# Tuning a minibinder against an HNH endonuclease domain protein

The target is an HNH endonuclease domain protein from Bdellovibrionota.

Target sequence: MKKLLVSLLTLMSLATLASEYPVEPDAGLTPGELCKRPSAYRYPEKIAYCNRDVSKGTKDDIFRQYRKLGYRLKIKNRADYKIDHYIPLCAGGSNSRKNLWPQHKSIFKYTDAVESVGCQRLKEGRISQKALIELIKYAKSDYQRANQVVDKLARDY

Starting binder sequence: SRELIERVRRDFRANLQSFRQEPADDADGDGDDDGDGAAARARRDAEQLQAIRQFFQERLQRVAQQ

Predicted structure:
Amino acid sequence: MKKLLVSLLTLMSLATLASEYPVEPDAGLTPGELCKRPSAYRYPEKIAYCNRDVSKGTKDDIFRQYRKLGYRLKIKNRADYKIDHYIPLCAGGSNSRKNLWPQHKSIFKYTDAVESVGCQRLKEGRISQKALIELIKYAKSDYQRANQVVDKLARDY
Amino acid sequence: SRELIERVRRDFRANLQSFRQEPADDADGDGDDDGDGAAARARRDAEQLQAIRQFFQERLQRVAQQ
């Protein structure tokens, strides 16, 4: 009885949350990718850095790919989304489709602070690229973690 | 403490600077990132700016109460 009740609640929660837009990058489409052809090497750590370069056609392809996964991503709501770099450019991410996903405004209002505060620490040499990428992925796998990650960056870094 | 308050204020300024230089438009060189009109982008940017202010105001209040 206890096991059946937990299974039912879990199934209902997953089905309900996955219908309109993704709340995290898809592991198959958007595993994340580092900059491979750097425009520069930046910060005290000298990380490979790619200039922003994502075409409209690529953005349209990202929406199409995520719609094939079953997300509605209604065209009339296009302004509610941005094409997000899973690993941000400021943290050494690539412009590749493997690093891009459609992110709803209800999510980036939380995760953008993680990117901004985190990259400031990277710029100052207070956090390594590897450590920051781990924190960013932690926040983007569940955006409700964003506040605790920003607090950790402010306190410990 | 005062040191933590100053760190939170610095983070707020950094977030605002990042938003002004790279607004949520993810500009790709065409200037029309999401395919919608300028008014819709302006509304989204205004909402994001307000969220940034609210996020850091709440953090400053919590830190100041310690």

All structures and mutation effects described here were computed, not measured in experiments.

## The second helix and the target's central helix

The first design combined Q54E and Q61R, and the modelled interaction got stronger. Neither position, both in the binder's second helix, held a steady target contact before or after, so the gain has no direct explanation. Nearby, the binder's Phe56 met the target's Val117, and its Arg59 shifted from Val150 to Asn147. This design became the reference for comparison, with both mutations carried forward.

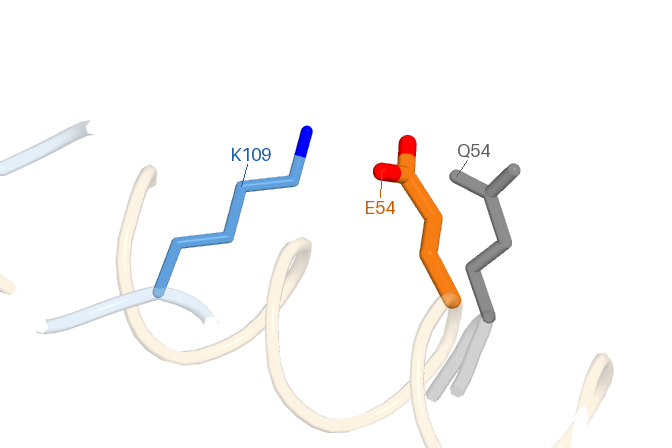
Q54E and the target's Lys109, with the old side chain gray, the new one orange and target residues blue. Throughout, dashed lines are the polar contacts of just the one model drawn; the discussion ignores those that don't recur across predictions.

A14Y with R43E left the predicted strength about the same. In the binder's first helix, Ala14 had only grazed the target's Gln120, whereas tyrosine lay against it and hydrogen-bonded to Lys123. Position 43 stayed clear of the target. The added contacts brought no net benefit, and the reference was unchanged.

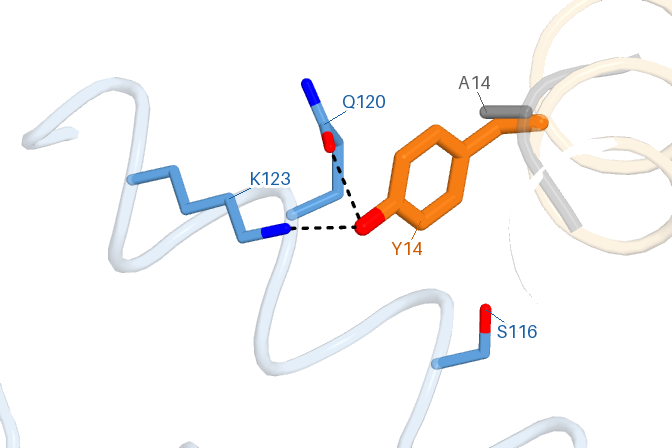
A14Y with the target's Ser116, Gln120 and Lys123.

D26E and G37E also made little difference to the modelled interaction and were not kept. The binder's Asp26 had brushed the target's Arg52, Lys82 and Ile83, while the longer glutamate brushed only Lys82. Position 37 had no steady partner either way, so little was at stake at either site.

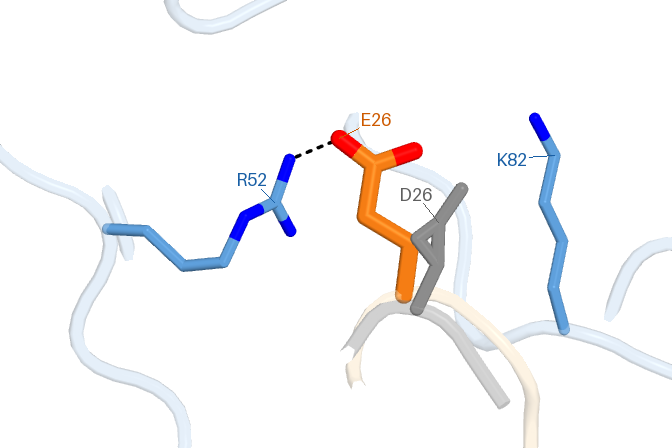
D26E with the target's Arg52 and Lys82.

With D11F, A14Y and G37E, the computed interaction became far weaker, and the design was dropped. No reliable bound arrangement emerged. The binder's Asp11 had rested against the target's Val117 and formed a salt bridge with Arg121, which phenylalanine cannot do. Since the other mutations had appeared in neutral designs, D11F was the likeliest cause.

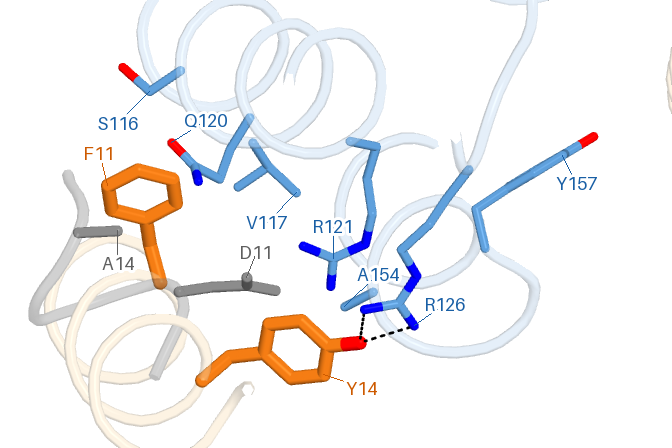
D11F and A14Y with target residues including Val117, Gln120 and Arg121.

The combination of N15V, F55M and R59Y produced no clear change in predicted strength. The binder shifted, and its Val15 traded a hydrogen bond to the target's Ser116 for close contact with Ala113 and Ser116. Phe55 had spanned the target's Tyr110, Ala113, Ala146, Asn147 and Val150, but methionine retained only Asn147. Tyr59 replaced a salt bridge to the target's Asp151 with a hydrogen bond. Gains and losses may have cancelled, and the reference stood.

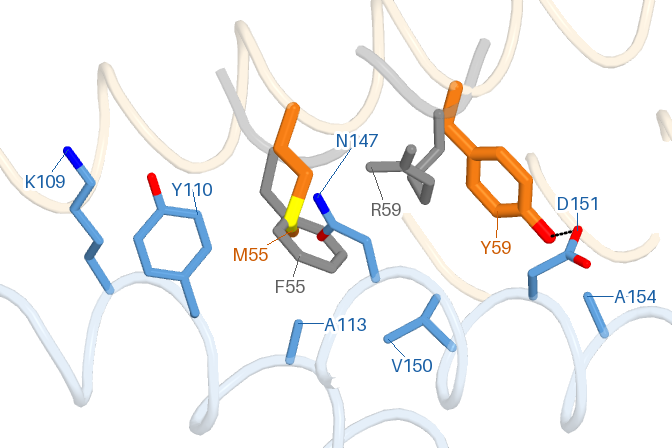
F55M and R59Y with target residues including Tyr110, Ala113, Asn147 and Asp151.

Pairing A14Y with N15H strengthened the modelled interaction. The binder's Tyr14 covered the target's Ser116 and Gln120. His15 preserved asparagine's hydrogen bond to Ser116 while its ring also lay against Asp112 and Ala113, apparently adding surface contact without sacrificing polarity. A14Y had brought no gain alongside R43E, which suggested that histidine or the pairing mattered. This design became the reference.

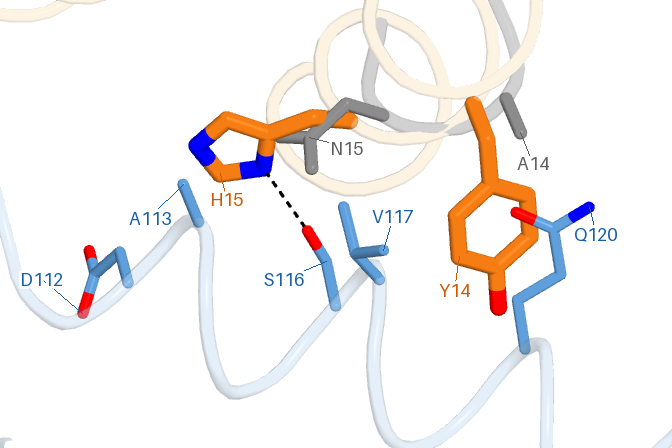
N15H and A14Y with the target's Asp112, Ala113, Ser116, Val117 and Gln120.

## The first helix and the acidic stretch

L4W, A27G and R41M together weakened the predicted interaction sharply and were discarded. The binder's Leu4 had fitted against the target's Ala154 and Arg155, but the bulkier tryptophan reached only Arg155. Position 27 lost its backbone hydrogen bond to the target's Lys59, and position 41 lost a light touch on Ala79. Poor fit or glycine's flexibility could have contributed, though neither was isolated.

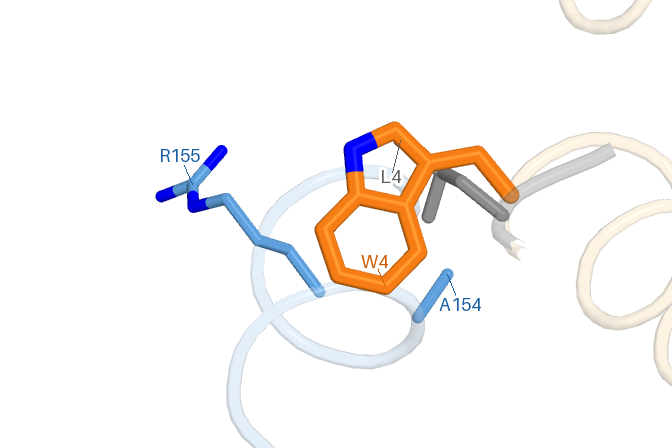
L4W with the target's Ala154 and Arg155.

The next design carried D25P, A40L and R44E, and its modelled interaction was weaker. The binder's Arg44 had hydrogen-bonded to the backbone of the target's Ala79 and Tyr81 while lying along Asp80, Lys105 and Phe108. Glutamate cannot donate those bonds, and it placed a negative charge near Asp80. Pro25 also gave up a backbone hydrogen bond to the target's Lys59, and Leu40 found no partner. None was retained.

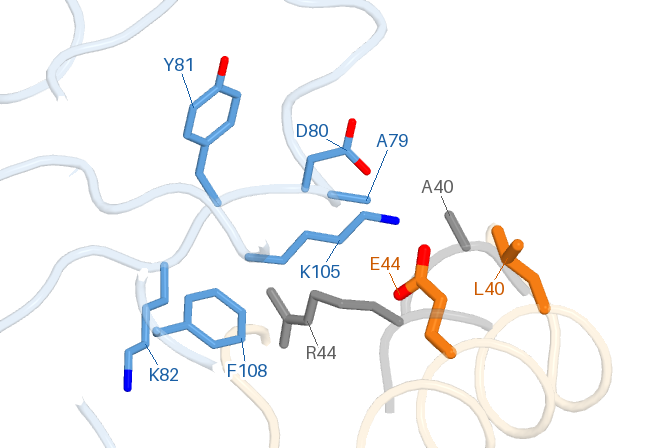
R44E and A40L with target residues including Ala79, Asp80, Tyr81 and Phe108.

A large drop in computed strength followed R7Q, D11L and D30G, which were set aside. The binder had no dependable placement. Its Arg7 had hydrogen-bonded to the backbone of the target's Ala154 and Arg155, while Asp11 and Asp30 had formed salt bridges with Arg121 and Lys59, respectively. Removing these charged anchors together probably cost too much.

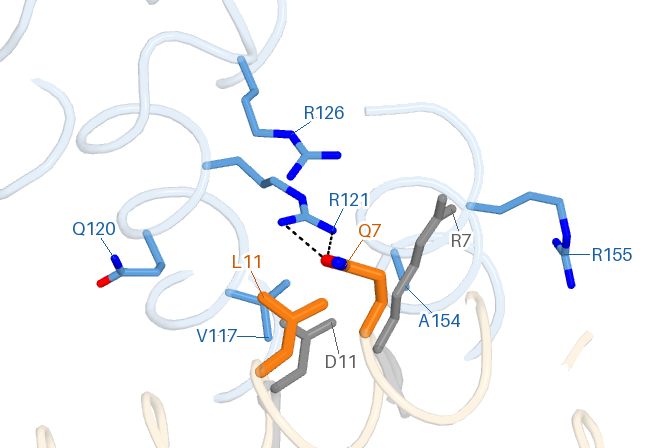
D11L and R7Q with target residues including Val117, Arg121, Ala154 and Arg155.

## Along the target's central helix

Y14A and H15F made the modelled interaction much weaker, so the reference stayed. The binder shifted, with Ala14 only skimming the target's Gln120. Phe15 still met the target's Ser116 but lost the hydrogen bond and the contacts with Asp112 and Ala113. A ring alone seemed a poor substitute for histidine, although tyrosine's removal complicated that reading.

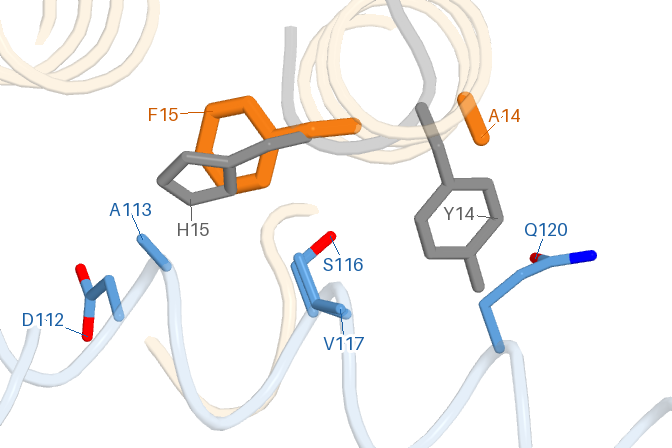
H15F and Y14A with the target's Asp112, Ala113, Ser116, Val117 and Gln120.

G29E, G37E and F55M yielded a stronger predicted interaction. The binder's Met55 settled against the target's Lys109 and Tyr110, a smaller footprint than phenylalanine's. Glu29 lightly touched the target's Lys59 and Arg78, and Glu37 its Arg78 and Ala79. Acidic side chains may suit this basic patch, and replacing glycines may steady the binder's helices. No single mutation could be credited, and all were carried into the new reference.

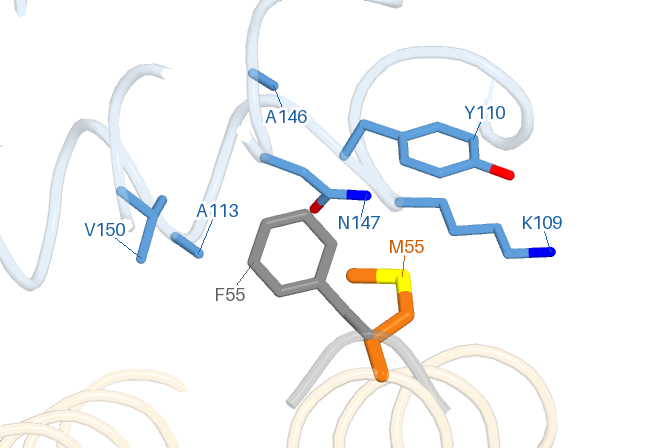
F55M with target residues including Lys109, Tyr110, Ala113 and Val150.

Under E47S and Q48R, the computed interaction weakened greatly. Shortening the binder's Glu47 removed its salt bridge to the target's Lys105. Arg48 kept glutamine's contact with the target's Phe108 and gained a salt bridge to Asp112, but also approached the positive Lys82. The new charge pair apparently could not offset the costs, and the design was dropped.

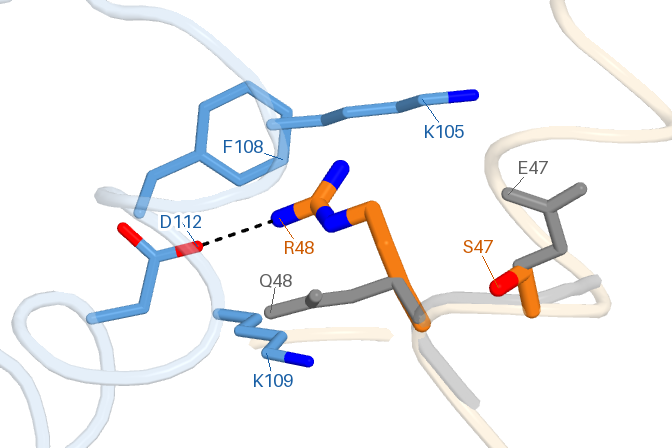
Q48R and E47S with the target's Lys105, Phe108, Lys109 and Asp112.

## The two ends of the interface

A24W with R59H lowered the predicted strength and was not adopted. The binder's position 24 made no steady contact in either form. Its Arg59 had hydrogen-bonded to the target's Asn147, touched Val150 and formed a salt bridge with Asp151. Histidine reached the same residues but offered Asp151 only a hydrogen bond. Lost charge may have mattered, although tyrosine had been tolerated here in a different combination.

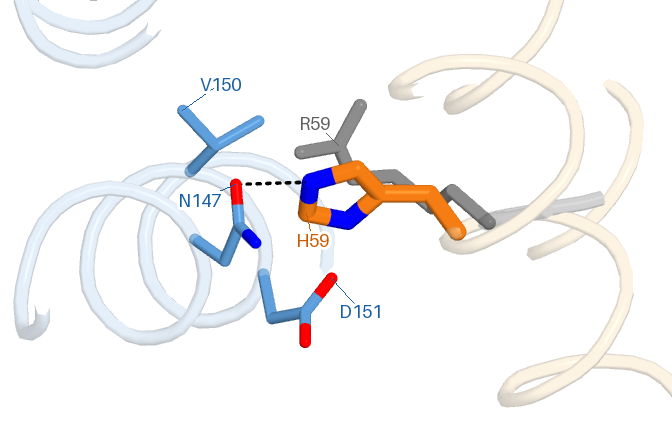
R59H with the target's Asn147, Val150 and Asp151.

The modelled interaction fell steeply with D11L and M55N, and the reference remained. Again the complex could not be placed with confidence. Leucine could not reproduce the binder's Asp11 salt bridge to the target's Arg121, and the short, polar asparagine seemed ill suited to Met55's place against Lys109 and Tyr110. Every design that made position 11 hydrophobic had fared this way, though always with other mutations present.

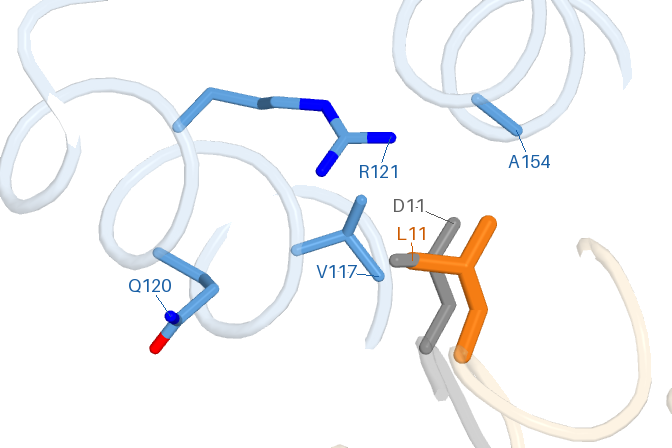
D11L with the target's Val117, Gln120, Arg121 and Ala154.

R10F, Y14R and H15F gave a far weaker predicted interaction and were rejected. The binder's Phe10 gained contact with the target's Gln120, but Arg14 lost tyrosine's hold on Ser116 and Gln120 and sat near the like-charged Lys123. Phe15 again lacked the hydrogen bond to Ser116. The binder's Leu4 also left the target's Ala154 and Arg155, suggesting that the disturbance spread along the helix.

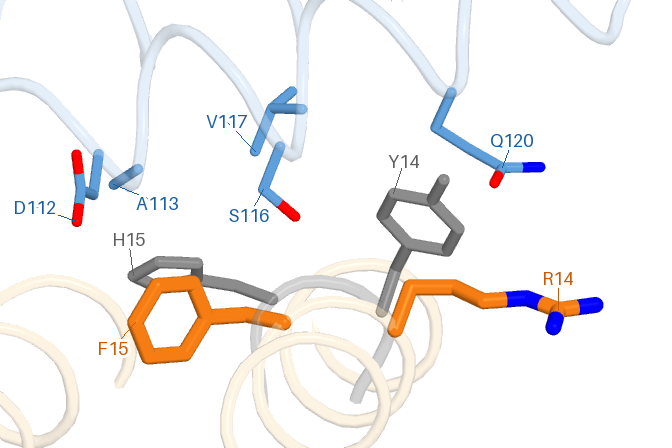
H15F and Y14R with the target's Asp112, Ala113, Ser116, Val117 and Gln120.

After L4A and M55F, the computed interaction was much weaker, and neither was kept. The binder's Ala4 fell short of the target's Ala154 and Arg155, and Arg7 lost its hydrogen bond to the Arg155 backbone. Phe55 left the target's Lys109 but regained Ala113, Asn147 and Val150. Because earlier references had tolerated phenylalanine, trimming leucine was the more plausible main cause.

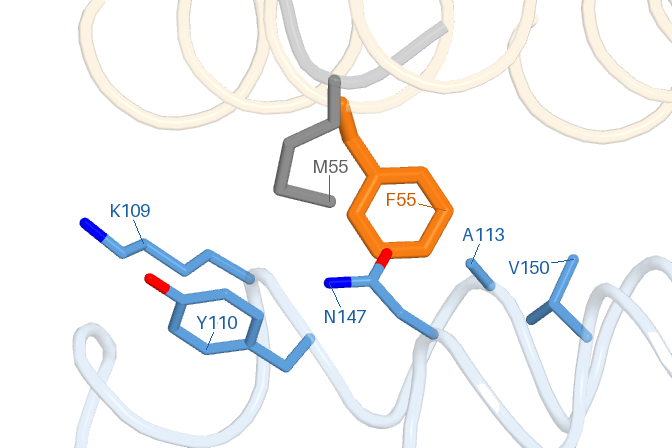
M55F with the target's Lys109, Tyr110, Ala113, Asn147 and Val150.

Y14F and E29V left the modelled strength essentially level, and the reference held. The binder's Phe14 retained the target's Gln120 but not Ser116, while Val29 lost glutamate's faint contacts with Lys59 and Arg78. Neither the tyrosine hydroxyl nor that charge appeared essential, although a new salt bridge from the binder's Asp26 to the target's Arg52 may have compensated.

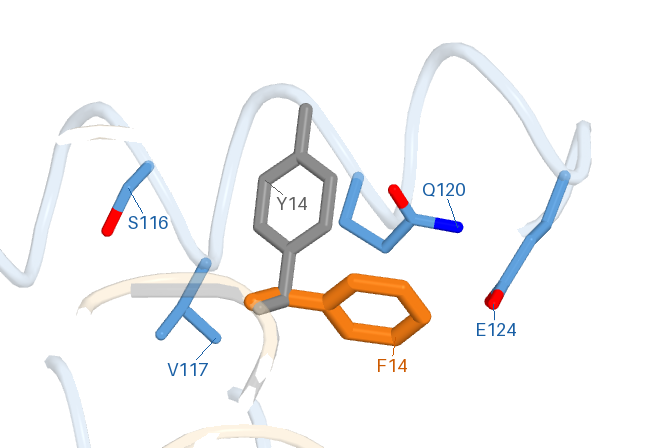
Y14F with the target's Ser116, Val117, Gln120 and Glu124.

With D25V and A51G, the predicted interaction weakened. The binder's Asp25 had formed a salt bridge with the target's Arg52, whereas valine merely grazed Ala79 and Tyr81. Gly51 lacked the methyl group that had rested on the target's Lys109 and may have loosened the helix. The binder's Arg44 also lost its hydrogen bonds to the target's backbone. Both mutations were discarded.

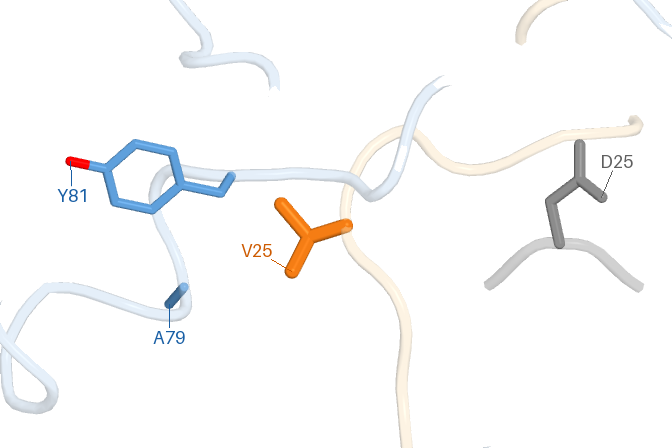
D25V, with the old binder overlaid on the new pose, and the target's Ala79 and Tyr81.

## What the predictions favor

The best design was the reference established by G29E, G37E and F55M, which also carried A14Y, N15H, Q54E and Q61R. Its interface was confidently modelled, and its predicted interaction was far stronger than the starting binder's.

Final binder sequence: SRELIERVRRDFRYHLQSFRQEPADDADEDGDDDGDEAAARARRDAEQLQAIREMFQERLRRVAQQ

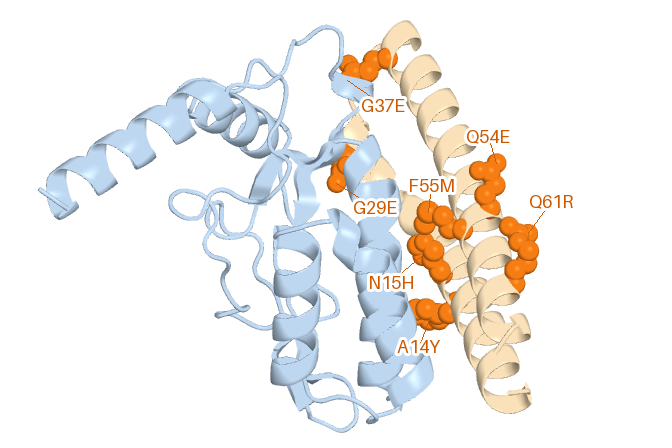
The final complex, with the target pale blue, the binder pale orange and side chains that differ from the start as orange spheres.

In the binder's first helix, the predictions favor a medium-sized hydrophobic residue at position 4 and arginine at 7, both against the target's Ala154 and Arg155. They favor aspartate at 11 for the target's Arg121, an aromatic ring at 14 over Gln120, and histidine at 15 to combine close fit with a hydrogen bond to Ser116. An acid at 25 suits the target's Arg52.

In the second helix, they favor Arg44 for the target's backbone at Ala79 and Tyr81, Glu47 for Lys105, Gln48 beside Phe108, and Ala51 and Met55 along Lys109 and Tyr110. The binder's Arg59 and Arg62 complement the target's Asp151.

Because the mutations came in groups, these preferences remain inferences. The predictions argue against hydrophobic replacements for Asp11, an acid at 44, phenylalanine at 15, much larger or smaller residues at 4, and new positive charges near the target's Lys82 or Lys123.